The target was a DUF1203 domain-containing protein from Lentzea guizhouensis: MRIHTVPTSAALSDPGREYRASEPGVPLRCCLRKSSPDEPVWLFRYSPAAGKGPYEEVGPVFTHVDCPGGAAPDRLPVELLNNSRVLRSFNAAGQIEDGVLVEPGGFDSAVEGLLNDPVVEAVQVRSLSHGCFLFAITRS

The starting binder was a 116-residue nanobody: QVQLVESGGGLVQPGGRLRLSCAASGFTLSIFLRQWYRQSPGTERELVAAILIFEGFLDYGDSVKGRFTISRDNAKTTVYLEMNSLKPEDTATYYCSAWTTTGDYWGRGTQVTVSS

Predicted structure:
């Protein structure tokens, strides 16, 4: 699998706002970890499937202002998967193929199952309550 | 018609308290961030408080941390700013703001005057 993060440079296309993350830490989409208390972060609007048809969503994402990196490109980020998440699979036309609720410990199996369908181009991991985008997954 | 309407401003003594309200109406898109800003004459607007509706994120300006609290009603149409231990330095026009998926919206502001 290949993990796709949100680069901090994406904040420049929506004049982002610098905040200092308070407790609890926020999920950072640039490096796929949670922020430290009072760490400077960007909050901006982002679409992981911009221009990809009627299921395009724009929503809030957090990144570092100045990201040290460190996201593993080839394995699931454990720190963001200690909670239940929604997985949504998308085809090449940007249409939703499937959506599943996954509990901690079930993500490797669920991602493998979704990506095994050859029509699926990407799987998006989203928060449970409001569906905020976290990261995307494609086949290696 | 998209509108944000602030209320609850006024004149208050130092050490006093005040509650500001910001009612949102006419929004057809999801609002994900609600904020309070303030501005004194001759200064730039500064962030007072922010609440990210869906993730429970709260943020406060350094000068108000511990004295002010942002909150929202159950219907999520009104946000509040509870202002305690008010100081003359808190005198400003207070604006509420809402971010949606496509745009930023501002109220007309409400005046808070803390006089000693």
């Amino acid at each position: 699998m290949r993990i796709h993060t949100v680069p901090t440079s994406a904040a420049l296309s929506d004049p982002g706002r610098e905040y200092r993350a308070s407790e609890p830490g926020v999920p950072l989409r640039c490096c796929l970890r949670k922020s430290s208390p009072d760490e400077p972060v960007w909050l901006f609007r982002y679409s992981p499937a911009a221009g990809k048809g009627p299921y395009e969503e724009v929503g809030p994402v957090f990144t570092h202002v100045d990201c040290p990196g460190g996201a593993a490109p080839d394995r699931l980020p454990v720190e963001l998967l200690n909670n239940s998440r929604v997985l949504r699979s998308f085809n090449a036309a940007g249409q939703i193929e499937d959506g599943v609720l996954v509990e901690p410990g079930g993500f490797d199996s669920a991602v493998e199952g979704l990506l095994n369908d050859p029509v699926v181009e990407a799987v998006q991991v989203r928060s449970l309550s409001h569906g905020c985008f976290l990261f995307a997954i494609t086949r290696s | 018609q998209v509108q944000l309407v602030e209320s609850g401003g006024g004149l208050v003594q130092p050490g006093g308290r005040l509650r500001l309200s910001c009612a949102a109406s006419g929004f057809t898109l999801s609002i994900f961030l609600r904020q309070w800003y303030r501005q004194s004459p001759g200064t730039e607007r500064e962030l007072v408080a922010a609440i990210l509706i869906f993730e429970g994120f709260l943020d406060y300006g350094d000068s108000v941390k511990g004295r002010f609290t942002i909150s929202r009603d159950n219907a999520k149409t009104t946000v509040y700013l509870e202002m305690n231990s008010l100081k003359p330095e808190d005198t400003a026009t207070y604006y509420c703001s809402a971010w949606t998926t496509t745009g930023d919206y501002w109220g007309r502001g409400t005046q808070v005057t803390v006089s000693s």

The site lay mostly on target strands, where Y19, L43 and F62 offered nonpolar surface and R17 and R45 offered positive charge. Binder L47, A50, F57 and D59 gathered around target Y19, while CDR3 engaged both arginines. Numbering is sequential along each chain. All structures and outcomes here were computed rather than measured, and real binding may differ. Each step modified the template, the best design up to that point.

## Step 1: positions 54 and 104

The variant with F to Y at position 54 and D to P at position 104 was predicted to bind far more weakly than the template. It had no reliable pose. In the template, F54 in CDR2 lay against target H130, and D104 in CDR3 formed salt bridges with target R17 and R45. Proline lacks that charge, a plausible cause, though the tyrosine may have contributed.

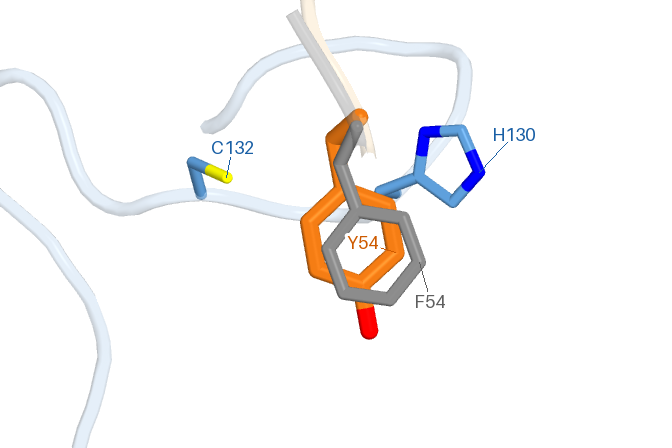
F to Y at position 54, overlaid on the template pose near target H130 and C132, with the old side chain gray, the new orange and the target blue. Throughout, dashed lines are the polar contacts of just the one model drawn; the text counts only contacts that most of the models share.

## Step 2: positions 59 and 103

Changing D to M at position 59 and G to E at position 103 greatly weakened the modelled interaction. Binder D59 had rested on target Y19, and the G103 backbone had hydrogen-bonded to target R45. The variant could not be placed confidently, perhaps because CDR3 needed glycine's flexibility.

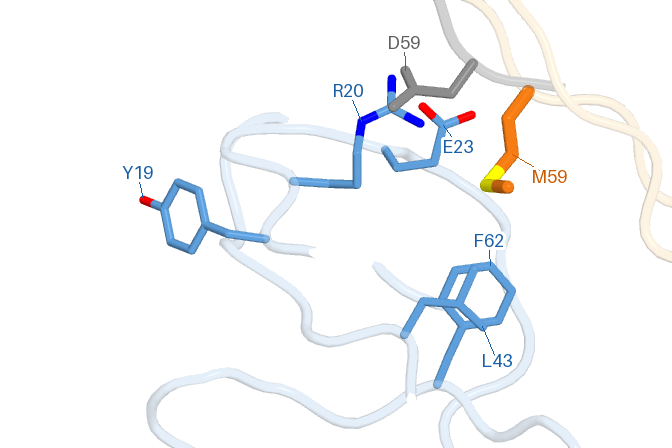
D to M at position 59, near target Y19 and R20.

## Step 3: positions 32, 33 and 101

F to L at position 32, L to N at position 33 and T to N at position 101 gave a much poorer predicted binder. No dependable pose emerged. In CDR1, F32 had covered target R45 and P60, and L33 had met target L43, whereas T101 in CDR3 was peripheral. A polar asparagine may have suited the target's leucine poorly.

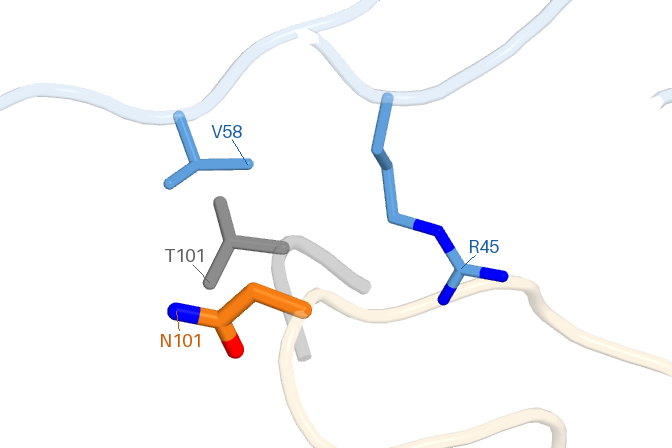
T to N at position 101, overlaid on the template pose near target R45 and V58.

## Step 4: positions 57 and 59

With F to I at position 57 and D to W at position 59, predicted binding was far weaker. The F57 ring in CDR2 had nestled among target Y19, A21, V26 and F62. Removing it while adding bulk nearby probably spoiled that fit, although the new pose was too uncertain to tell.

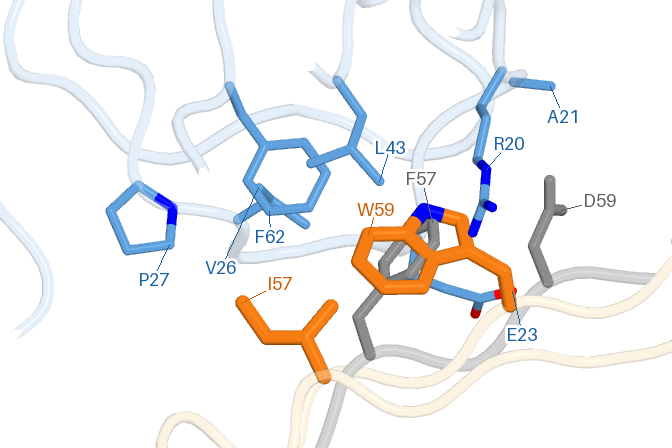
F to I at position 57 and D to W at position 59, near target A21, V26 and F62.

## Step 5: positions 57 and 102

Together, F to Y at position 57 and T to A at position 102 weakened the computed interaction. Binder Y57 kept target A21 and F62 and hydrogen-bonded to the R20 backbone, but lost Y19 and V26. Binder A102 gave up a marginal contact with target R45. The new bond apparently did not repay the lost packing.

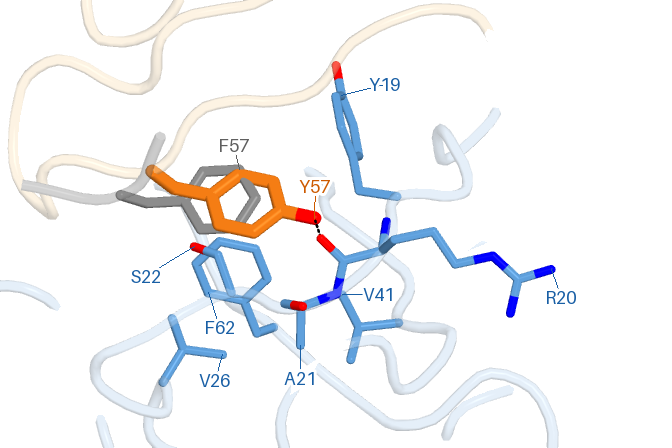
F to Y at position 57, among target Y19, R20, A21, V26 and F62.

## Step 6: positions 34 and 101

R to M at position 34 and T to S at position 101 gave a binder predicted to be on par with the template. Neither residue at 34 steadily touched the target, and serine grazed target R45 and V58 as threonine had. New packing of binder F32 on target G59 and binder W99 on target F44 brought no clear benefit, and the template stayed.

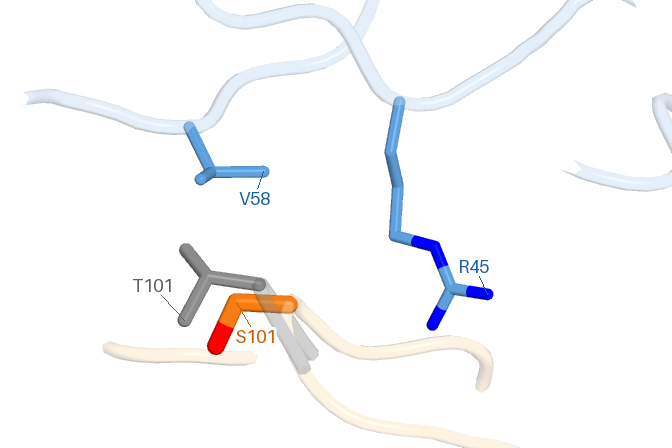
T to S at position 101, near target R45 and V58.

## Step 7: positions 57 and 58

For F to Y at position 57 with L to N at position 58, expected binding was weaker than the template's. The backbone of binder L58 had hydrogen-bonded to target S22, but the variant's contacts were unresolved. This second decline with tyrosine suggested that the largely nonpolar patch around position 57 preferred phenylalanine.

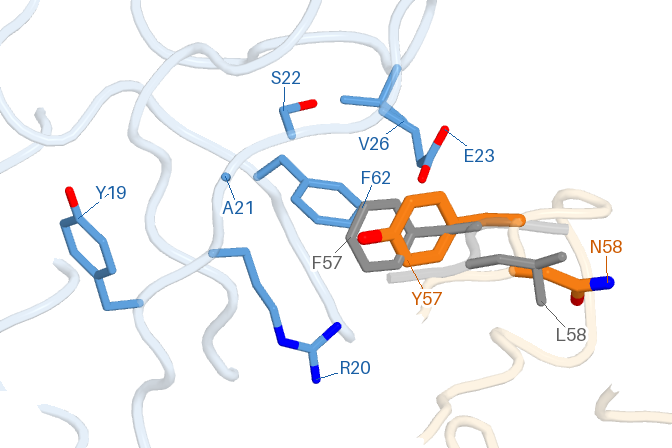
F to Y at position 57 and L to N at position 58, near target Y19, S22 and F62.

## Step 8: positions 29 and 56

Changing L to A at position 29 and G to R at position 56 strengthened the predicted interaction. Position 29 in CDR1 made no steady contact before or after. In CDR2, arginine only brushed target P24 and V26, where glycine had held nothing. These contacts did not explain the gain. Both substitutions entered the template.

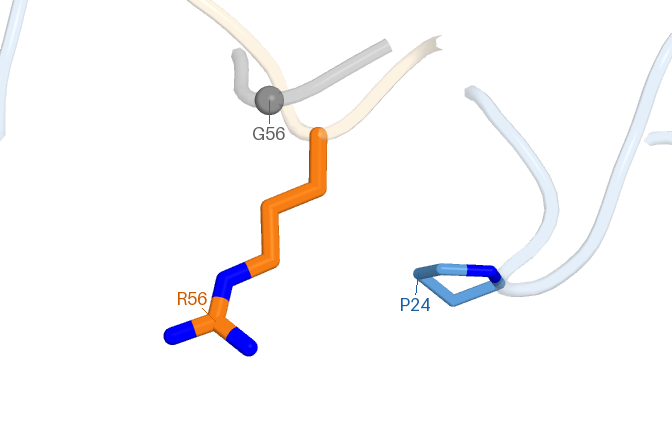
G to R at position 56, near target P24.

## Step 9: positions 53 and 58

I to L at position 53 and L to T at position 58 gave a better predicted binder. Residue 53 still skimmed target H130, and residue 58 kept its backbone hydrogen bond to target S22. With these contacts unchanged, one possibility was that threonine, which favors extended backbones, steadied CDR2. Both substitutions were carried forward.

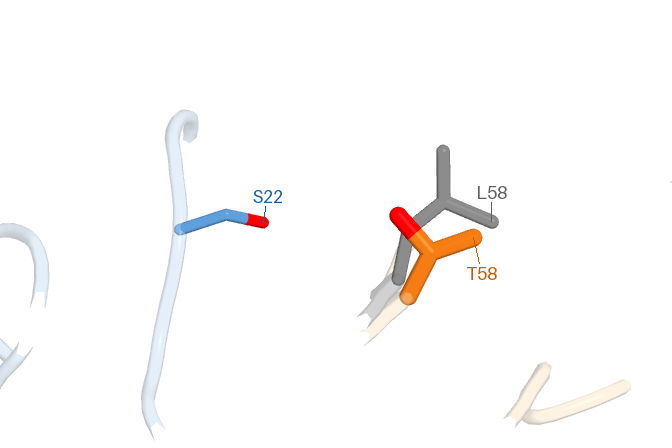
L to T at position 58, near target S22.

## Step 10: positions 33 and 50

The variant with L to I at position 33 and A to H at position 50 was expected to bind far more weakly. It found no convincing pose. Binder L33 had contacted target L43, and A50 had sat against target Y19, where histidine may have been too large.

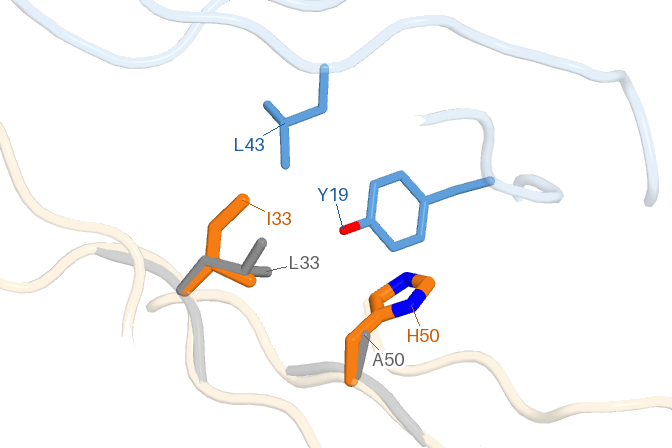
L to I at position 33 and A to H at position 50, overlaid on the template pose near target Y19 and L43.

## Step 11: positions 50 and 56

A to T at position 50 and R to K at position 56 sharply weakened the modelled interaction. The pose shifted, with T50 packing against and hydrogen-bonding to target R20 instead of lying on Y19. Binder Q35 and L47 also lost target Y19, binder E55 lost its salt bridge to target R29, and K56 lacked arginine's contact with target P24. Again, position 50 seemed to have little spare room.

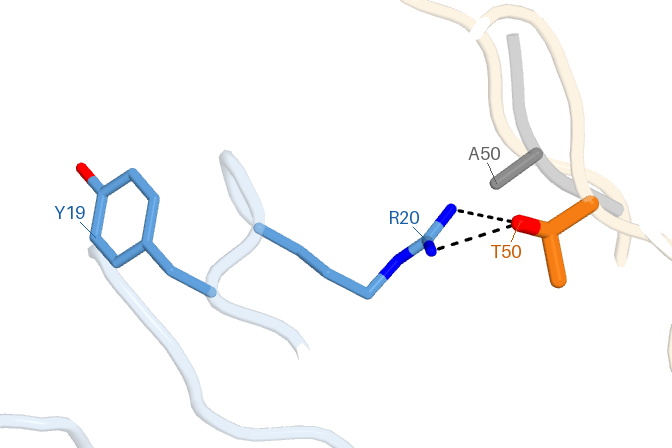
A to T at position 50, near target Y19 and R20.

## Step 12: positions 34, 56 and 99

R to M at position 34, R to D at position 56 and W to F at position 99 gave a far poorer predicted binder. R56 had leaned on target P24, and W99 in CDR3 on target R17 and L43. No trustworthy pose remained, but aspartate at 56 may have been repelled by nearby target E23.

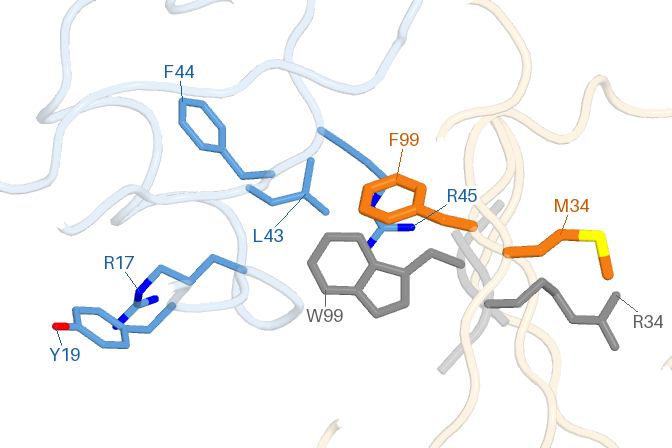
W to F at position 99 and R to M at position 34, with target R17, L43 and R45.

## Step 13: positions 59 and 104

With D to L at position 59 and D to Y at position 104, computed binding was far weaker. In the template, D59 hydrogen-bonded to the backbone of target R20, and D104 paired with target R45. The variant's placement was uncertain, but neither replacement offered a carboxylate for those partners.

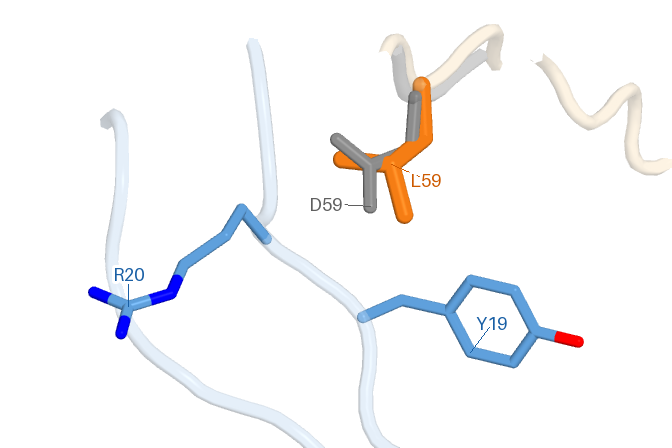
D to L at position 59, overlaid on the template pose near target Y19 and R20.

## Step 14: positions 32 and 58

Changing F to L at position 32 and T to R at position 58 weakened the predicted interaction. L32 still met target R45 and P60, and R58 kept the backbone bond to target S22. The cost may have been indirect, since binder T101 left target V58 and binder G103 lost its hydrogen bond to target R45.

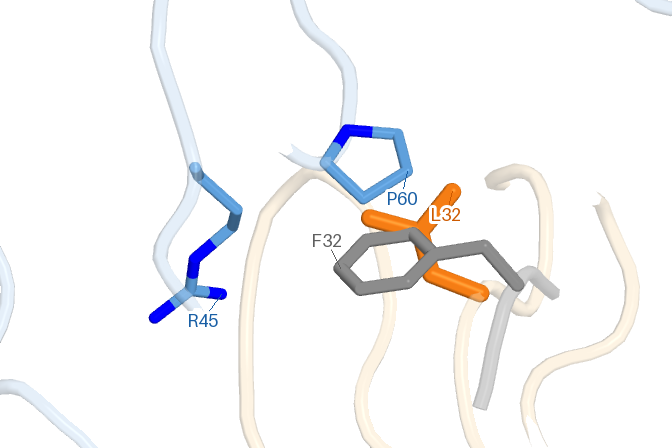
F to L at position 32, near target R45 and P60.

## Step 15: positions 34, 52 and 99

R to M at position 34, L to A at position 52 and W to F at position 99 gave a better predicted binder. F99 lay against target L43, F44 and R45, leaving R17, while M34 made no steady contact. A52 gave up target P60 and F62, but binder F54 gained target L43, and the L53 backbone bonded to target H130. Smaller side chains may have let the loops settle closer.

All three substitutions were kept. Step 12 shared two of them, so the contrast arose from aspartate at 56, alanine at 52, or both.

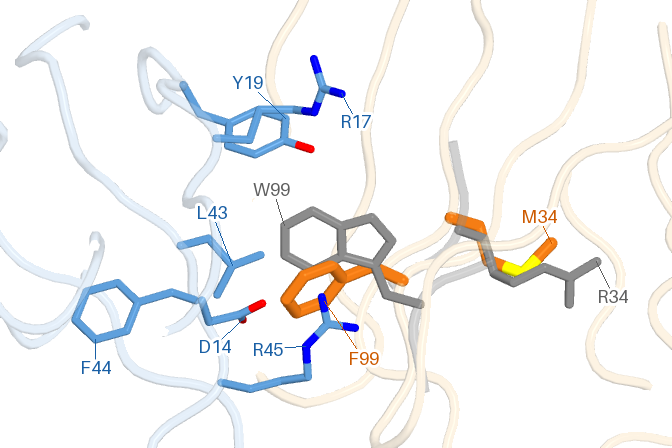
W to F at position 99 and R to M at position 34, with target L43, F44 and R45.

## Step 16: positions 59 and 99

For D to L at position 59 with F to L at position 99, expected binding was far weaker, and no clear pose formed. Leucine could supply neither aspartate's hydrogen bond to target R20 nor a flat ring against target L43, F44 and R45. Either loss could have been responsible.

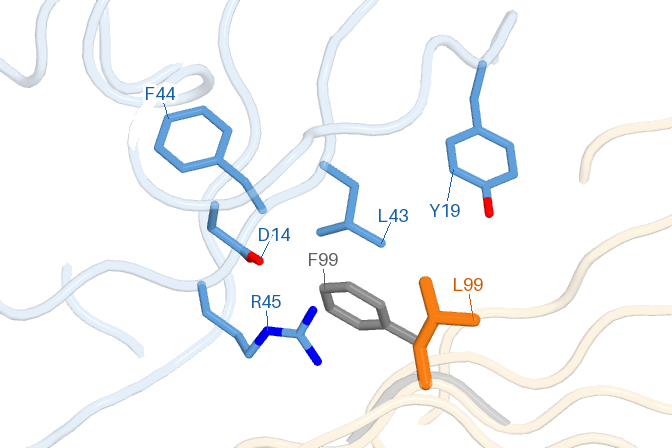
F to L at position 99, overlaid on the template pose near target L43, F44 and R45.

## Step 17: positions 32 and 56

F to Y at position 32 and R to K at position 56 greatly weakened the computed interaction. The binder docked differently, with residue 32 moving from target G59 and P60 to V86 and L128. K56 lost arginine's light touch on target E23 and V26. The added hydroxyl may have fitted the original site poorly, though lysine could not be excluded.

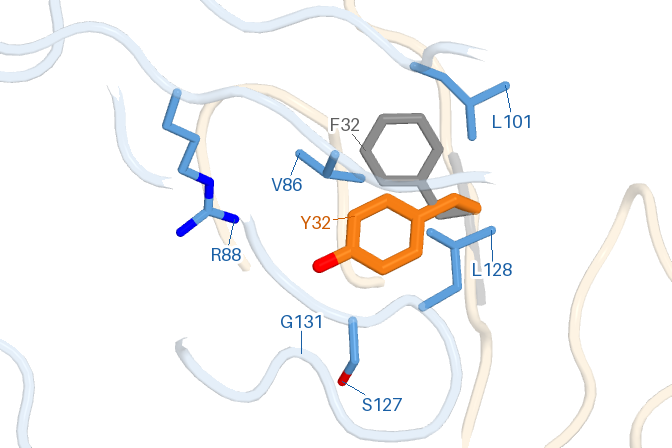
F to Y at position 32, with the template overlaid on the new pose near target V86 and L128.

## What the target favored

The best design came from step 15 and was predicted, with a confident interface, to bind far better than the start: QVQLVESGGGLVQPGGRLRLSCAASGFTASIFLMQWYRQSPGTERELVAAIALFERFTDYGDSVKGRFTISRDNAKTTVYLEMNSLKPEDTATYYCSAFTTTGDYWGRGTQVTVSS

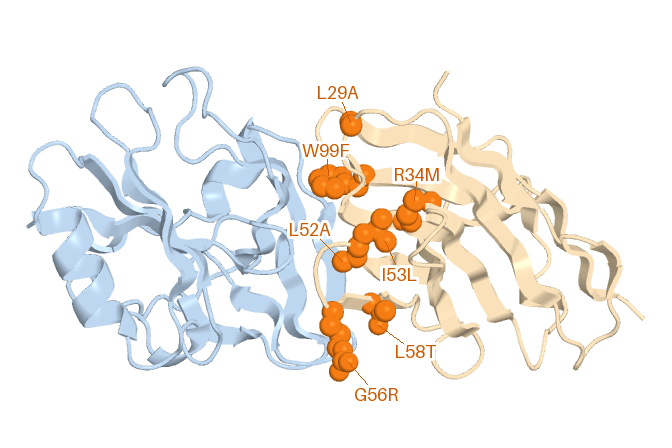
The final complex, with the target pale blue, the binder pale orange and side chains that differ from the start as orange spheres.

It carried A29, M34, A52, L53, R56, T58 and F99. Because substitutions came in groups, individual preferences remained inferences.

The predictions favored hydrophobic rings over the target's nonpolar surface: binder F57 on target Y19, A21, V26 and F62, binder F54 between target L43 and H130, binder F99 on target L43 to R45, and binder F32 on target G59 and P60. Binder L33, Q35, L47 and a small A50 enclosed target Y19. Polar anchors joined binder D59 to target R20, binder D104 to target R45 and binder K65 to target D38, supported by backbone bonds from binder positions 53, 58, 100 and 103.

The predictions argued against enlarging binder residue 50, replacing G103 or the aspartates at 59 and 104, putting tyrosine or an aliphatic residue at 32 or 57, and trading R56 for lysine or aspartate. They favored keeping the rings and anchors while adjusting the residues around them.